# Reading a minibinder's interface with a pyruvyl transferase domain protein

The target was a polysaccharide pyruvyl transferase domain-containing protein from a Synergistaceae bacterium, possibly one domain of the full protein.

Target sequence: MAISLARDALSICKARVVRDRGSMEYLEKWGLKGEIAPDPVLAMAPGFQGMGDGDLLLVNIRPWHGGLPDTTALAAVSVQERCGLEMIAVALSDEDESIMSDLRSRGVFSPSSIVRIGGIEEARSLWSRAKAAVGMRFHFCLISALAGIPCLAVPYDPKVRFFAEDWGLPVWEGKLPSSFPGIGLNRSRIEEASERLQEVFSRVLESLLAGE

Starting minibinder, 94 residues: NSKKMSKFGDQIFNYLKNQFPSVTVEKKKDKVKIEAKNDKYKITLEIKRKDGIVIIKLKVKDKDVKIVLDFIFYILATAFFIFFDYDIVLEIGR

Here is the predicted structure of the unmutated complex.
Amino acid sequence: MAISLARDALSICKARVVRDRGSMEYLEKWGLKGEIAPDPVLAMAPGFQGMGDGDLLLVNIRPWHGGLPDTTALAAVSVQERCGLEMIAVALSDEDESIMSDLRSRGVFSPSSIVRIGGIEEARSLWSRAKAAVGMRFHFCLISALAGIPCLAVPYDPKVRFFAEDWGLPVWEGKLPSSFPGIGLNRSRIEEASERLQEVFSRVLESLLAGE
Amino acid sequence: NSKKMSKFGDQIFNYLKNQFPSVTVEKKKDKVKIEAKNDKYKITLEIKRKDGIVIIKLKVKDKDVKIVLDFIFYILATAFFIFFDYDIVLEIGR
Repeated sequence: MAISLARDALSICKARVVRDRGSMEYLEKWGLKGEIAPDPVLAMAPGFQGMGDGDLLLVNIRPWHGGLPDTTALAAVSVQERCGLEMIAVALSDEDESIMSDLRSRGVFSPSSIVRIGGIEEARSLWSRAKAAVGMRFHFCLISALAGIPCLAVPYDPKVRFFAEDWGLPVWEGKLPSSFPGIGLNRSRIEEASERLQEVFSRVLESLLAGE
Repeated sequence: NSKKMSKFGDQIFNYLKNQFPSVTVEKKKDKVKIEAKNDKYKITLEIKRKDGIVIIKLKVKDKDVKIVLDFIFYILATAFFIFFDYDIVLEIGR
């Protein structure tokens, strides 16, 4: 759950934007006003259009209980075998890098490399070479959706499952769906969310600038 | 941790350098402050990090809404990749 601590910094602030209801509830507890908007990464949707013509399988695994990391690695192997793709392990954190290094050294899966992603240009470069994706982290699944890359979501947190359901991502339910990587994502929802995000921030900016 | 703040500062500086003749950046362990200006307008950005939260304070004196909007989205996208495991609070003001 996200926690927002804005109470002391806002004596001159005219607008606050948060990405979900939970964050809005914290603002309300502090007596602050705000507005809910989609995840700001959705504003990058135009920059990722036209992707999906690559030959890589991208895989993201984070630490989790219940053997889920091992399960995710095995799901990725199943996809790799179905598609004949080169596998690249994609880490968003040191924890991701560590668990995927461990899985690789134990022979659970065999990615050609483990890559740490820390910026939008790195993401654009890598996803432009991707054909399919399998991943645990919300933001990995979100980037794959933006890039038009079929992504098998492995939901460790309800937020990942809710995202996958909302956007039409296939979800790991204990077996590899027969149609994966098949049909791409419903991009109309992504485009709509991107437009809403631009509208919210444009309205906020116009209000602030008009008051000058 | 300090690597993330420095990387953020570098990326924002490079973005703004291509658009503004005057860009300054001050980087500290848990704080980055950036100011960009030209003859018409000035943008000030301050980012602080504490306890899993990243607070981005953006001050604008700019009549060109599109330029500021494009910058806001670049800031947020950059923070998304660098501080992906943090809650992000955006404060926009004068």

The site on the target included a largely hydrophobic helical surface around Phe201 and Leu205, and a neighbouring region lined by Leu92, Ile120, His139 and Ile143. The binder laid its second helix and the following loop across them, with its fifth strand alongside.

All structures were predicted, and every verdict on binding came from scoring those models, not from experiment. Each variant was made from, and compared with, the best design so far, called the template. Changes always refer to binder residues.

## The fourth strand and second helix

The first variant combined I55F and K59E, and predicted binding was unchanged. Both lay in the binder's fourth strand. Ile55 had only grazed target Leu5, and neither Phe55 nor either residue at 59 made steady contact, so the added bulk and reversed charge had little to act on.

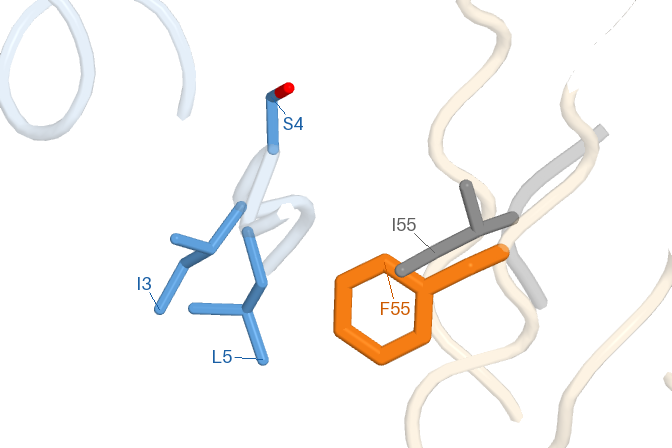
I55F near target Ile3, Ser4 and Leu5, with the old side chain gray, the new one orange and target residues blue. In every panel, a dashed line is a polar contact in that particular model; the text goes by what most predictions agree on, which may be fewer bonds.

I55V with F81L scored level with the template. Val55 made no lasting contact. In the second helix, Phe81 had covered target residues 117 to 120, Ala123 and Ile143, while the smaller Leu81 kept Gly119, Ile120 and Ile143. That reduced hydrophobic footprint was apparently enough.

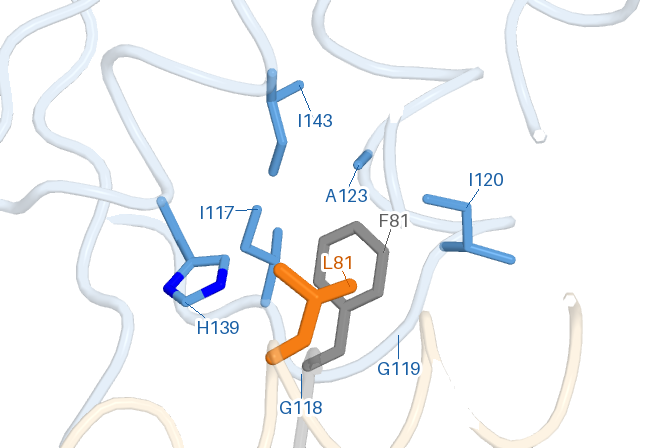
F81L beside target Ile117 to Ile120, Ala123 and Ile143.

Pairing F80Q with D87E also left predicted binding unchanged. Helix residue Phe80 had rested against target Val41, His139 and Ile143, whereas Gln80 hydrogen-bonded to Arg19 and His139. In the binder's loop, Glu87 bonded to target Ser23 but brought its negative charge near Asp20. Gains and costs may have cancelled.

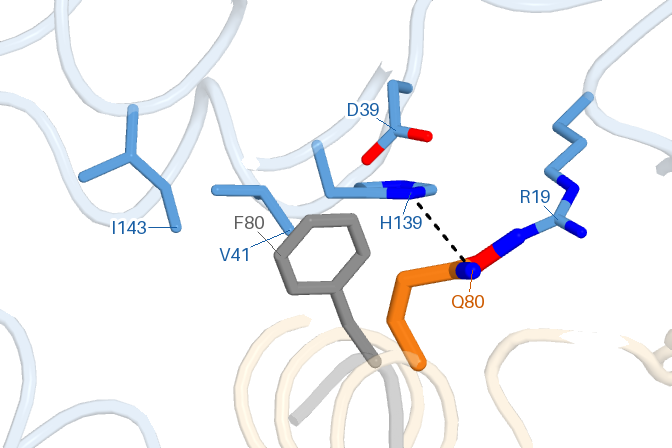
F80Q among target Arg19, Asp39, Val41, His139 and Ile143.

## The loop and its flanking helix and strand

D87H, made alone, scored above the template. Asp87 had only brushed target Met1 and Ala2, but His87 settled against Gly22, Ser23 and Tyr26. Binder Ile53 also gained contact with Tyr26. A largely neutral ring plausibly suited this surface better than a carboxylate, given the acidic Asp20 nearby. This variant became the template.

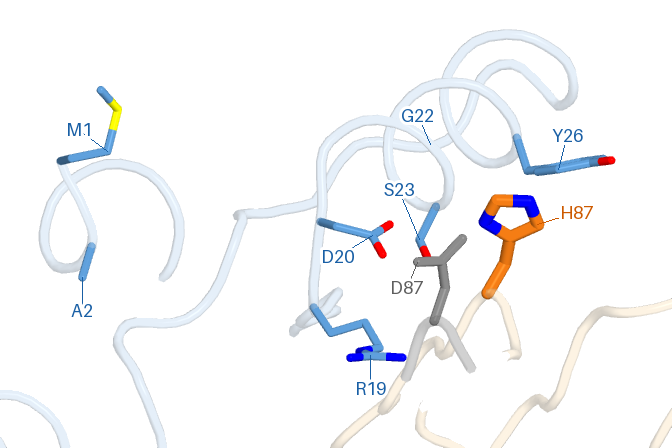
D87H with target Met1, Ala2, Asp20, Gly22, Ser23 and Tyr26.

With L90T, predicted binding was reduced. Leu90, in the fifth strand, had shared a backbone hydrogen bond with target Val17, while Thr90 had no steady contact. Binder Phe81 and Asp85 also lost their hold on target Leu92 and Ser93. Threonine can make the same backbone bond, so the loss probably reflected how the strand sat in this particular template.

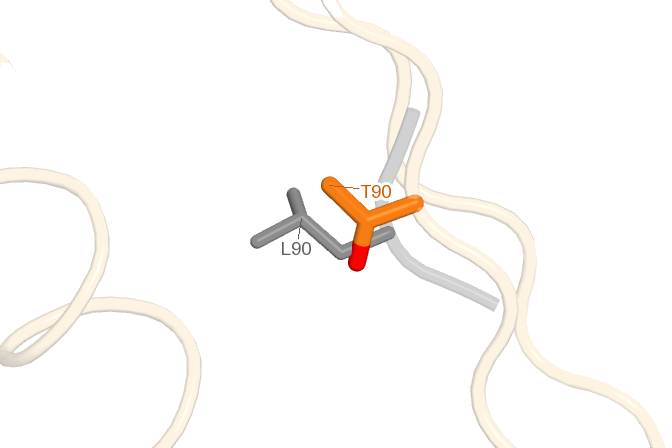
L90T, with the old binder laid onto the new pose and no target residue close enough to draw.

The variant carrying D62I and L76V fell far below the template. Ile62, in a loop, just reached target Leu209. Val76 lay against target Leu5 and Pro40, where Leu76 had only skimmed Pro40. However, the binder shifted, and Phe84 lost its backbone hydrogen bond to target Arg19. Valine is less favorable in helices than leucine, but either change could have caused the shift.

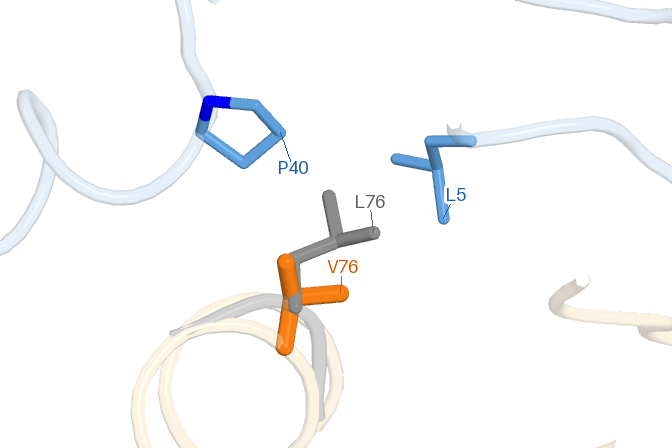
L76V next to target Leu5 and Pro40.

H87S together with E91Y reduced predicted binding. Ser87 gave up the histidine's contacts with target Gly22, Ser23 and Tyr26. Strand residue Glu91 had formed a salt bridge with target Arg16, which an uncharged tyrosine could not replace. The binder moved, and Tyr91 lay against target Ala9, Ile12 and Cys13. Either loss could have contributed.

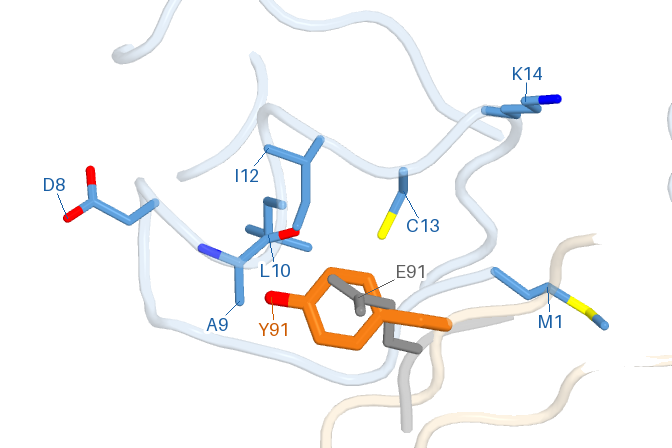
E91Y near target Ala9, Ile12, Cys13 and Lys14.

K63R and F84W gave a variant that scored below the template. Arg63 lost the lysine's marginal contact with target Glu212. In the loop after the second helix, Trp84 kept the phenylalanine's contacts with target Arg19, Leu92, Ser93 and Arg137, and added a hydrogen bond to the Leu92 backbone. Binder Phe81 and Asp85 lost contacts, however, so the larger ring may have displaced its neighbours.

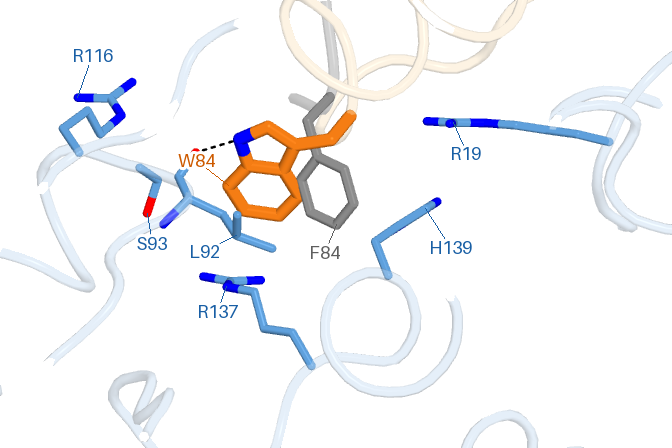
F84W among target Arg19, Leu92, Ser93 and Arg137.

Combining T78N and F84H greatly improved predicted binding. Helix residue Thr78 had hardly reached target Ile120, whereas Asn78 lay against it and hydrogen-bonded to its backbone. His84 kept the backbone bond to target Arg19, bonded to the Leu92 backbone and touched Arg137 and His139. Binder Phe80 also gained a backbone bond to Arg19.

Histidine thus made the same added bond as tryptophan with a smaller ring, perhaps fitting more easily, although its effect was not separated from that of Asn78. Both changes entered the template.

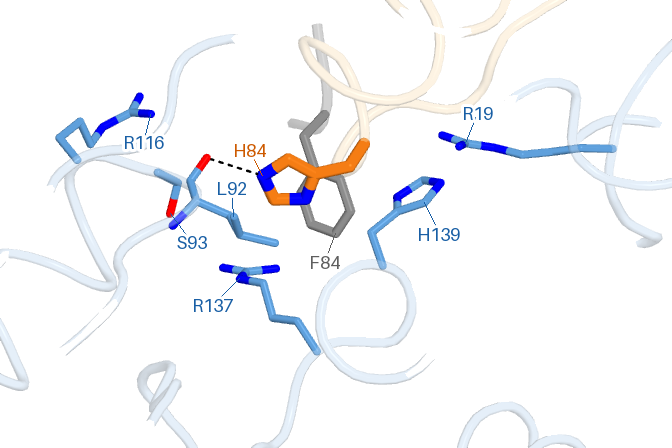
F84H with target Arg19, Leu92, Arg137 and His139.

## The fifth strand and the helix face

Predicted binding was sharply reduced by N1H with L90W. Neither residue at position 1 made steady contact. Trp90, like Leu90 in this template, bonded to the backbone of target Val17 and touched Val17 and Phe201. Yet binder Phe83 and Ile88 lost their contacts with target Arg19, suggesting that the extra bulk disturbed the adjoining loop.

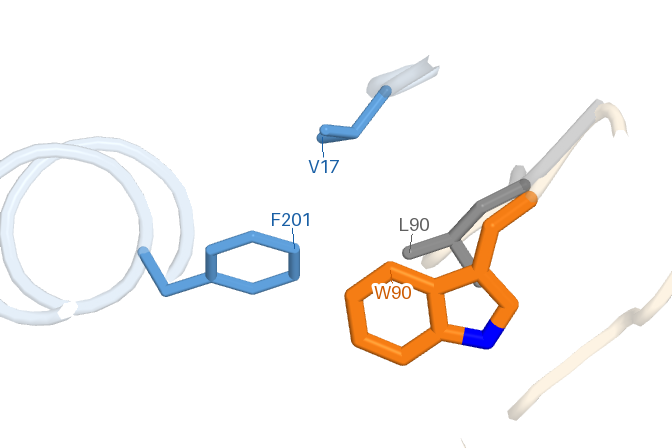
L90W beside target Val17 and Phe201.

F73Y plus A77V, both in the second helix, scored below the template. Tyr73 retained target Ala43, Leu197 and Phe201 but lost Gln198. Val77 extended the alanine's contact with target Met44 to Pro40, Val41 and Ile120. Meanwhile, binder Phe80 lost its bond to target Arg19, and His84 its bond to Leu92. The added bulk may have nudged the helix out of position.

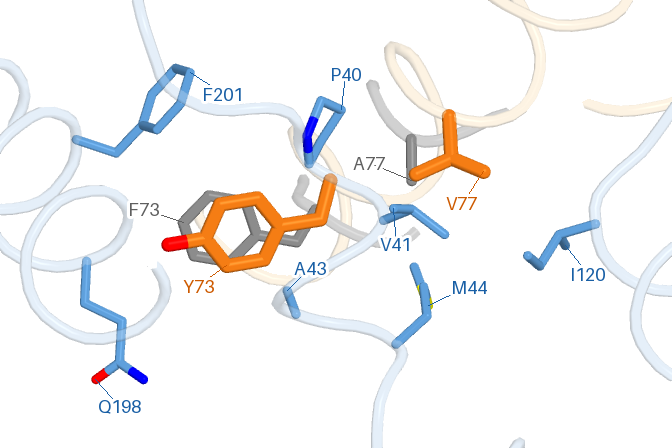
F73Y and A77V with target Pro40, Val41, Ala43, Met44, Ile120, Gln198 and Phe201.

A variant with F80L and E91I scored far below the template. Phe80 had bonded to target Arg19 and touched Asp39 and Pro40, but Leu80 met Val41 and His139 instead. Ile91 made no steady contact, forfeiting the glutamate's salt bridges to target Lys14 and Arg16. As with Tyr91, the binder shifted, which suggested that the negative charge helped position the strand, though it was never removed alone.

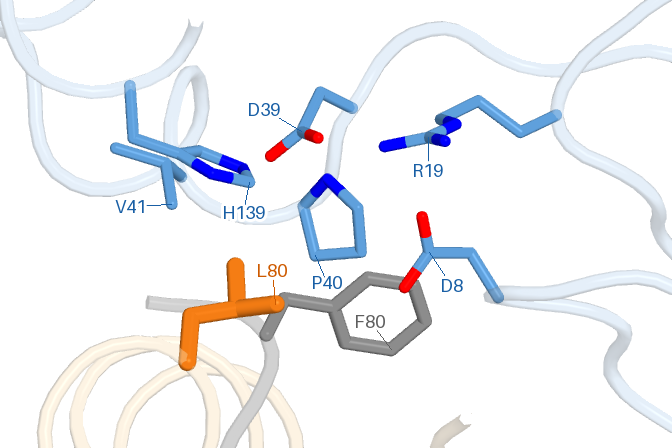
F80L among target Arg19, Asp39, Pro40, Val41 and His139.

When Q11Y accompanied L90F, predicted binding was reduced. In the first helix, Tyr11 lay against target Gly119 and Glu121, where the glutamine had made only faint contact with Gly118 and Gly119. Phe90 preserved the leucine's contacts, but binder Phe80, Phe83 and Ile88 lost interactions with target Arg19. This echoed Trp90 and again hinted at crowding.

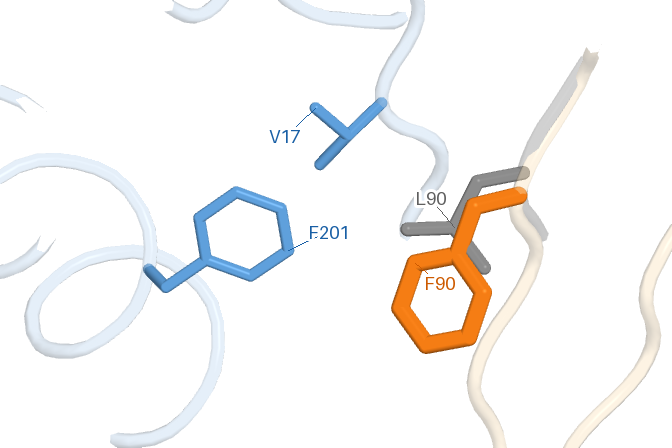
L90F beside target Val17 and Phe201.

F80H with L90T improved predicted binding. His80 kept the backbone bond to target Arg19 and the contacts with Arg19 and Pro40. Thr90 gave up the leucine's hydrophobic contacts but this time retained the backbone bond to target Val17. Nearby, binder Ile88 gained a bond to target Ser23, and Val89 reached Val18.

Smaller side chains may have let the strand settle. Because L90T alone had scored below an earlier template, its effect seemed to depend on its surroundings, and the gain could not be assigned to either change. Both were carried forward.

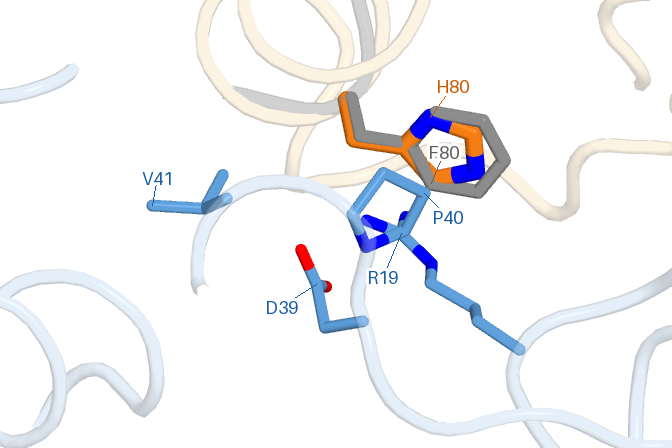
F80H with target Arg19, Asp39, Pro40 and Val41.

## Around the target's C-terminal helix

V60I made no difference to predicted binding. Val60, in the fourth strand, had lightly touched target Leu205 and Leu209, and Ile60 only brushed Leu205. At this edge of the interface, a slightly larger hydrophobic side chain seemed to add little.

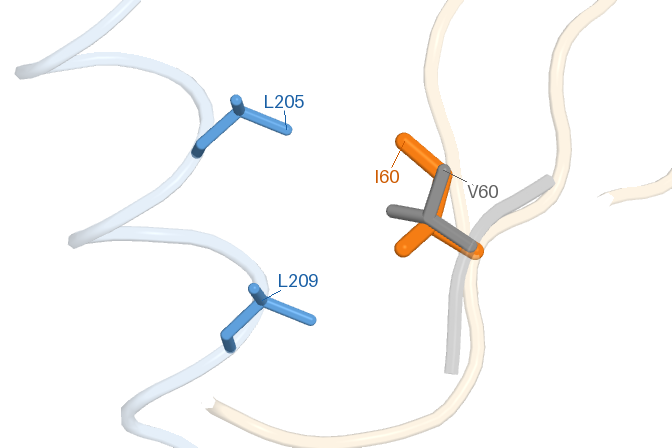
V60I near target Leu205 and Leu209.

Y86L combined with I92E severely reduced predicted binding. The modelled complex was too uncertain for new contacts to be read. In the template, loop residue Tyr86 had made a backbone bond to target Arg19. Strand residue Ile92 had paired with the backbone of target Ala15 and nestled against Phe201 and Leu208. Putting a charge on that hydrophobic surface was a plausible cause, although Y86L may have contributed.

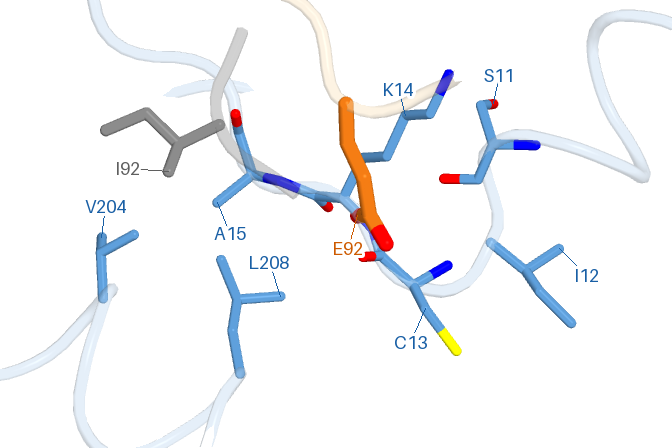
I92E laid onto the earlier design's pose, near target Ala15, Val204 and Leu208.

F73L and F81L together scored on a par with the template. Leu73 kept target Ala43, Leu197 and Phe201, losing Gln198, while Leu81 again held Gly119, Ile120 and Ile143 out of the phenylalanine's wider set. Hydrophobic side chains appeared sufficient at both helix positions, without any need for aromatic rings.

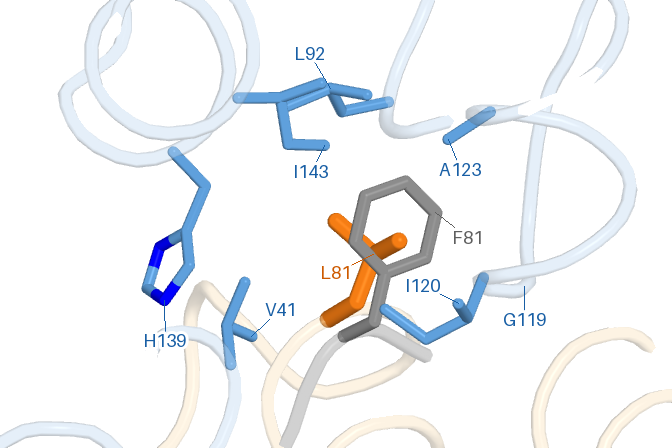
F81L with target Gly119, Ile120, His139 and Ile143.

For L69K, predicted binding was unchanged. Helix residue Leu69 had lain against target Phe201, Ser202 and Leu205. Lys69 kept Phe201 and Leu205 and hydrogen-bonded to Gln198 and Ser202. Its hydrocarbon stem probably stood in for leucine while its charged tip found polar partners.

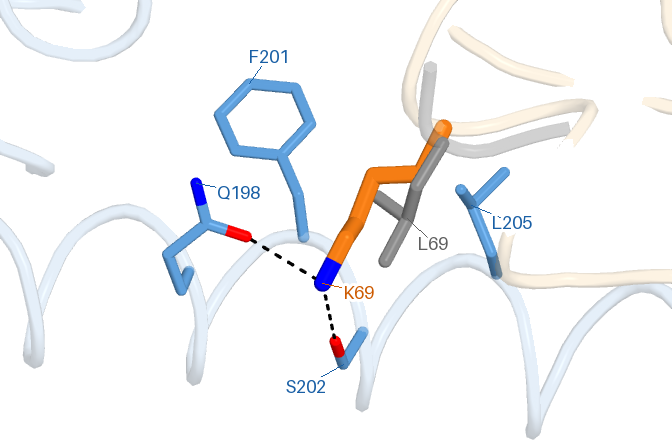
L69K among target Gln198, Phe201, Ser202 and Leu205.

## What this target wants from a binder

The best design was the template carrying T78N, F80H, F84H, D87H and L90T. It scored far above the starting design, and its interface was predicted with confidence.

Final sequence: NSKKMSKFGDQIFNYLKNQFPSVTVEKKKDKVKIEAKNDKYKITLEIKRKDGIVIIKLKVKDKDVKIVLDFIFYILANAHFIFHDYHIVTEIGR

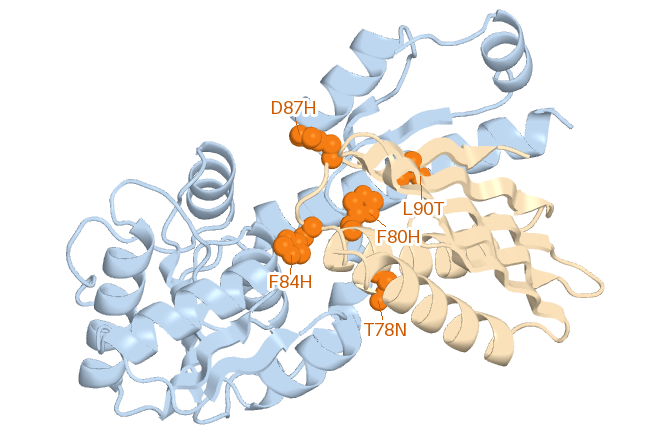
The whole final complex, with the target pale blue, the binder pale orange and side chains that differ from the start as orange spheres.

The predictions favored a hydrophobic face on the binder's second helix, with Val65, Val68, Leu69, Ile72, Phe73 and Leu76 along target Phe201 and Leu205, and Phe81 against Ile120 and Ile143. Leucine was tolerated at 73 and 81, and lysine at 69.

Around the loop, they favored compact polar side chains and intact backbone bonds from binder residues 80, 83, 84 and 86 to target Arg19. His87, against target Tyr26, was the only improvement isolated by a single change. Asn78 with His84, and His80 with Thr90, were supported as pairs.

In the fifth strand, the models favored backbone pairing with target Ala15 and Val17, a negative charge at binder position 91 for target Lys14 and Arg16, and a hydrophobic residue at 92 for Phe201 and Leu208.

The choices to avoid, all seen in paired changes, were aromatic rings at 90, tryptophan at 84, loss of the acid at 91, a charge at 92, valine at 76, and tyrosine at 73 with valine at 77. Added local contacts often accompanied reduced predicted binding when the bonds to target Arg19 were lost.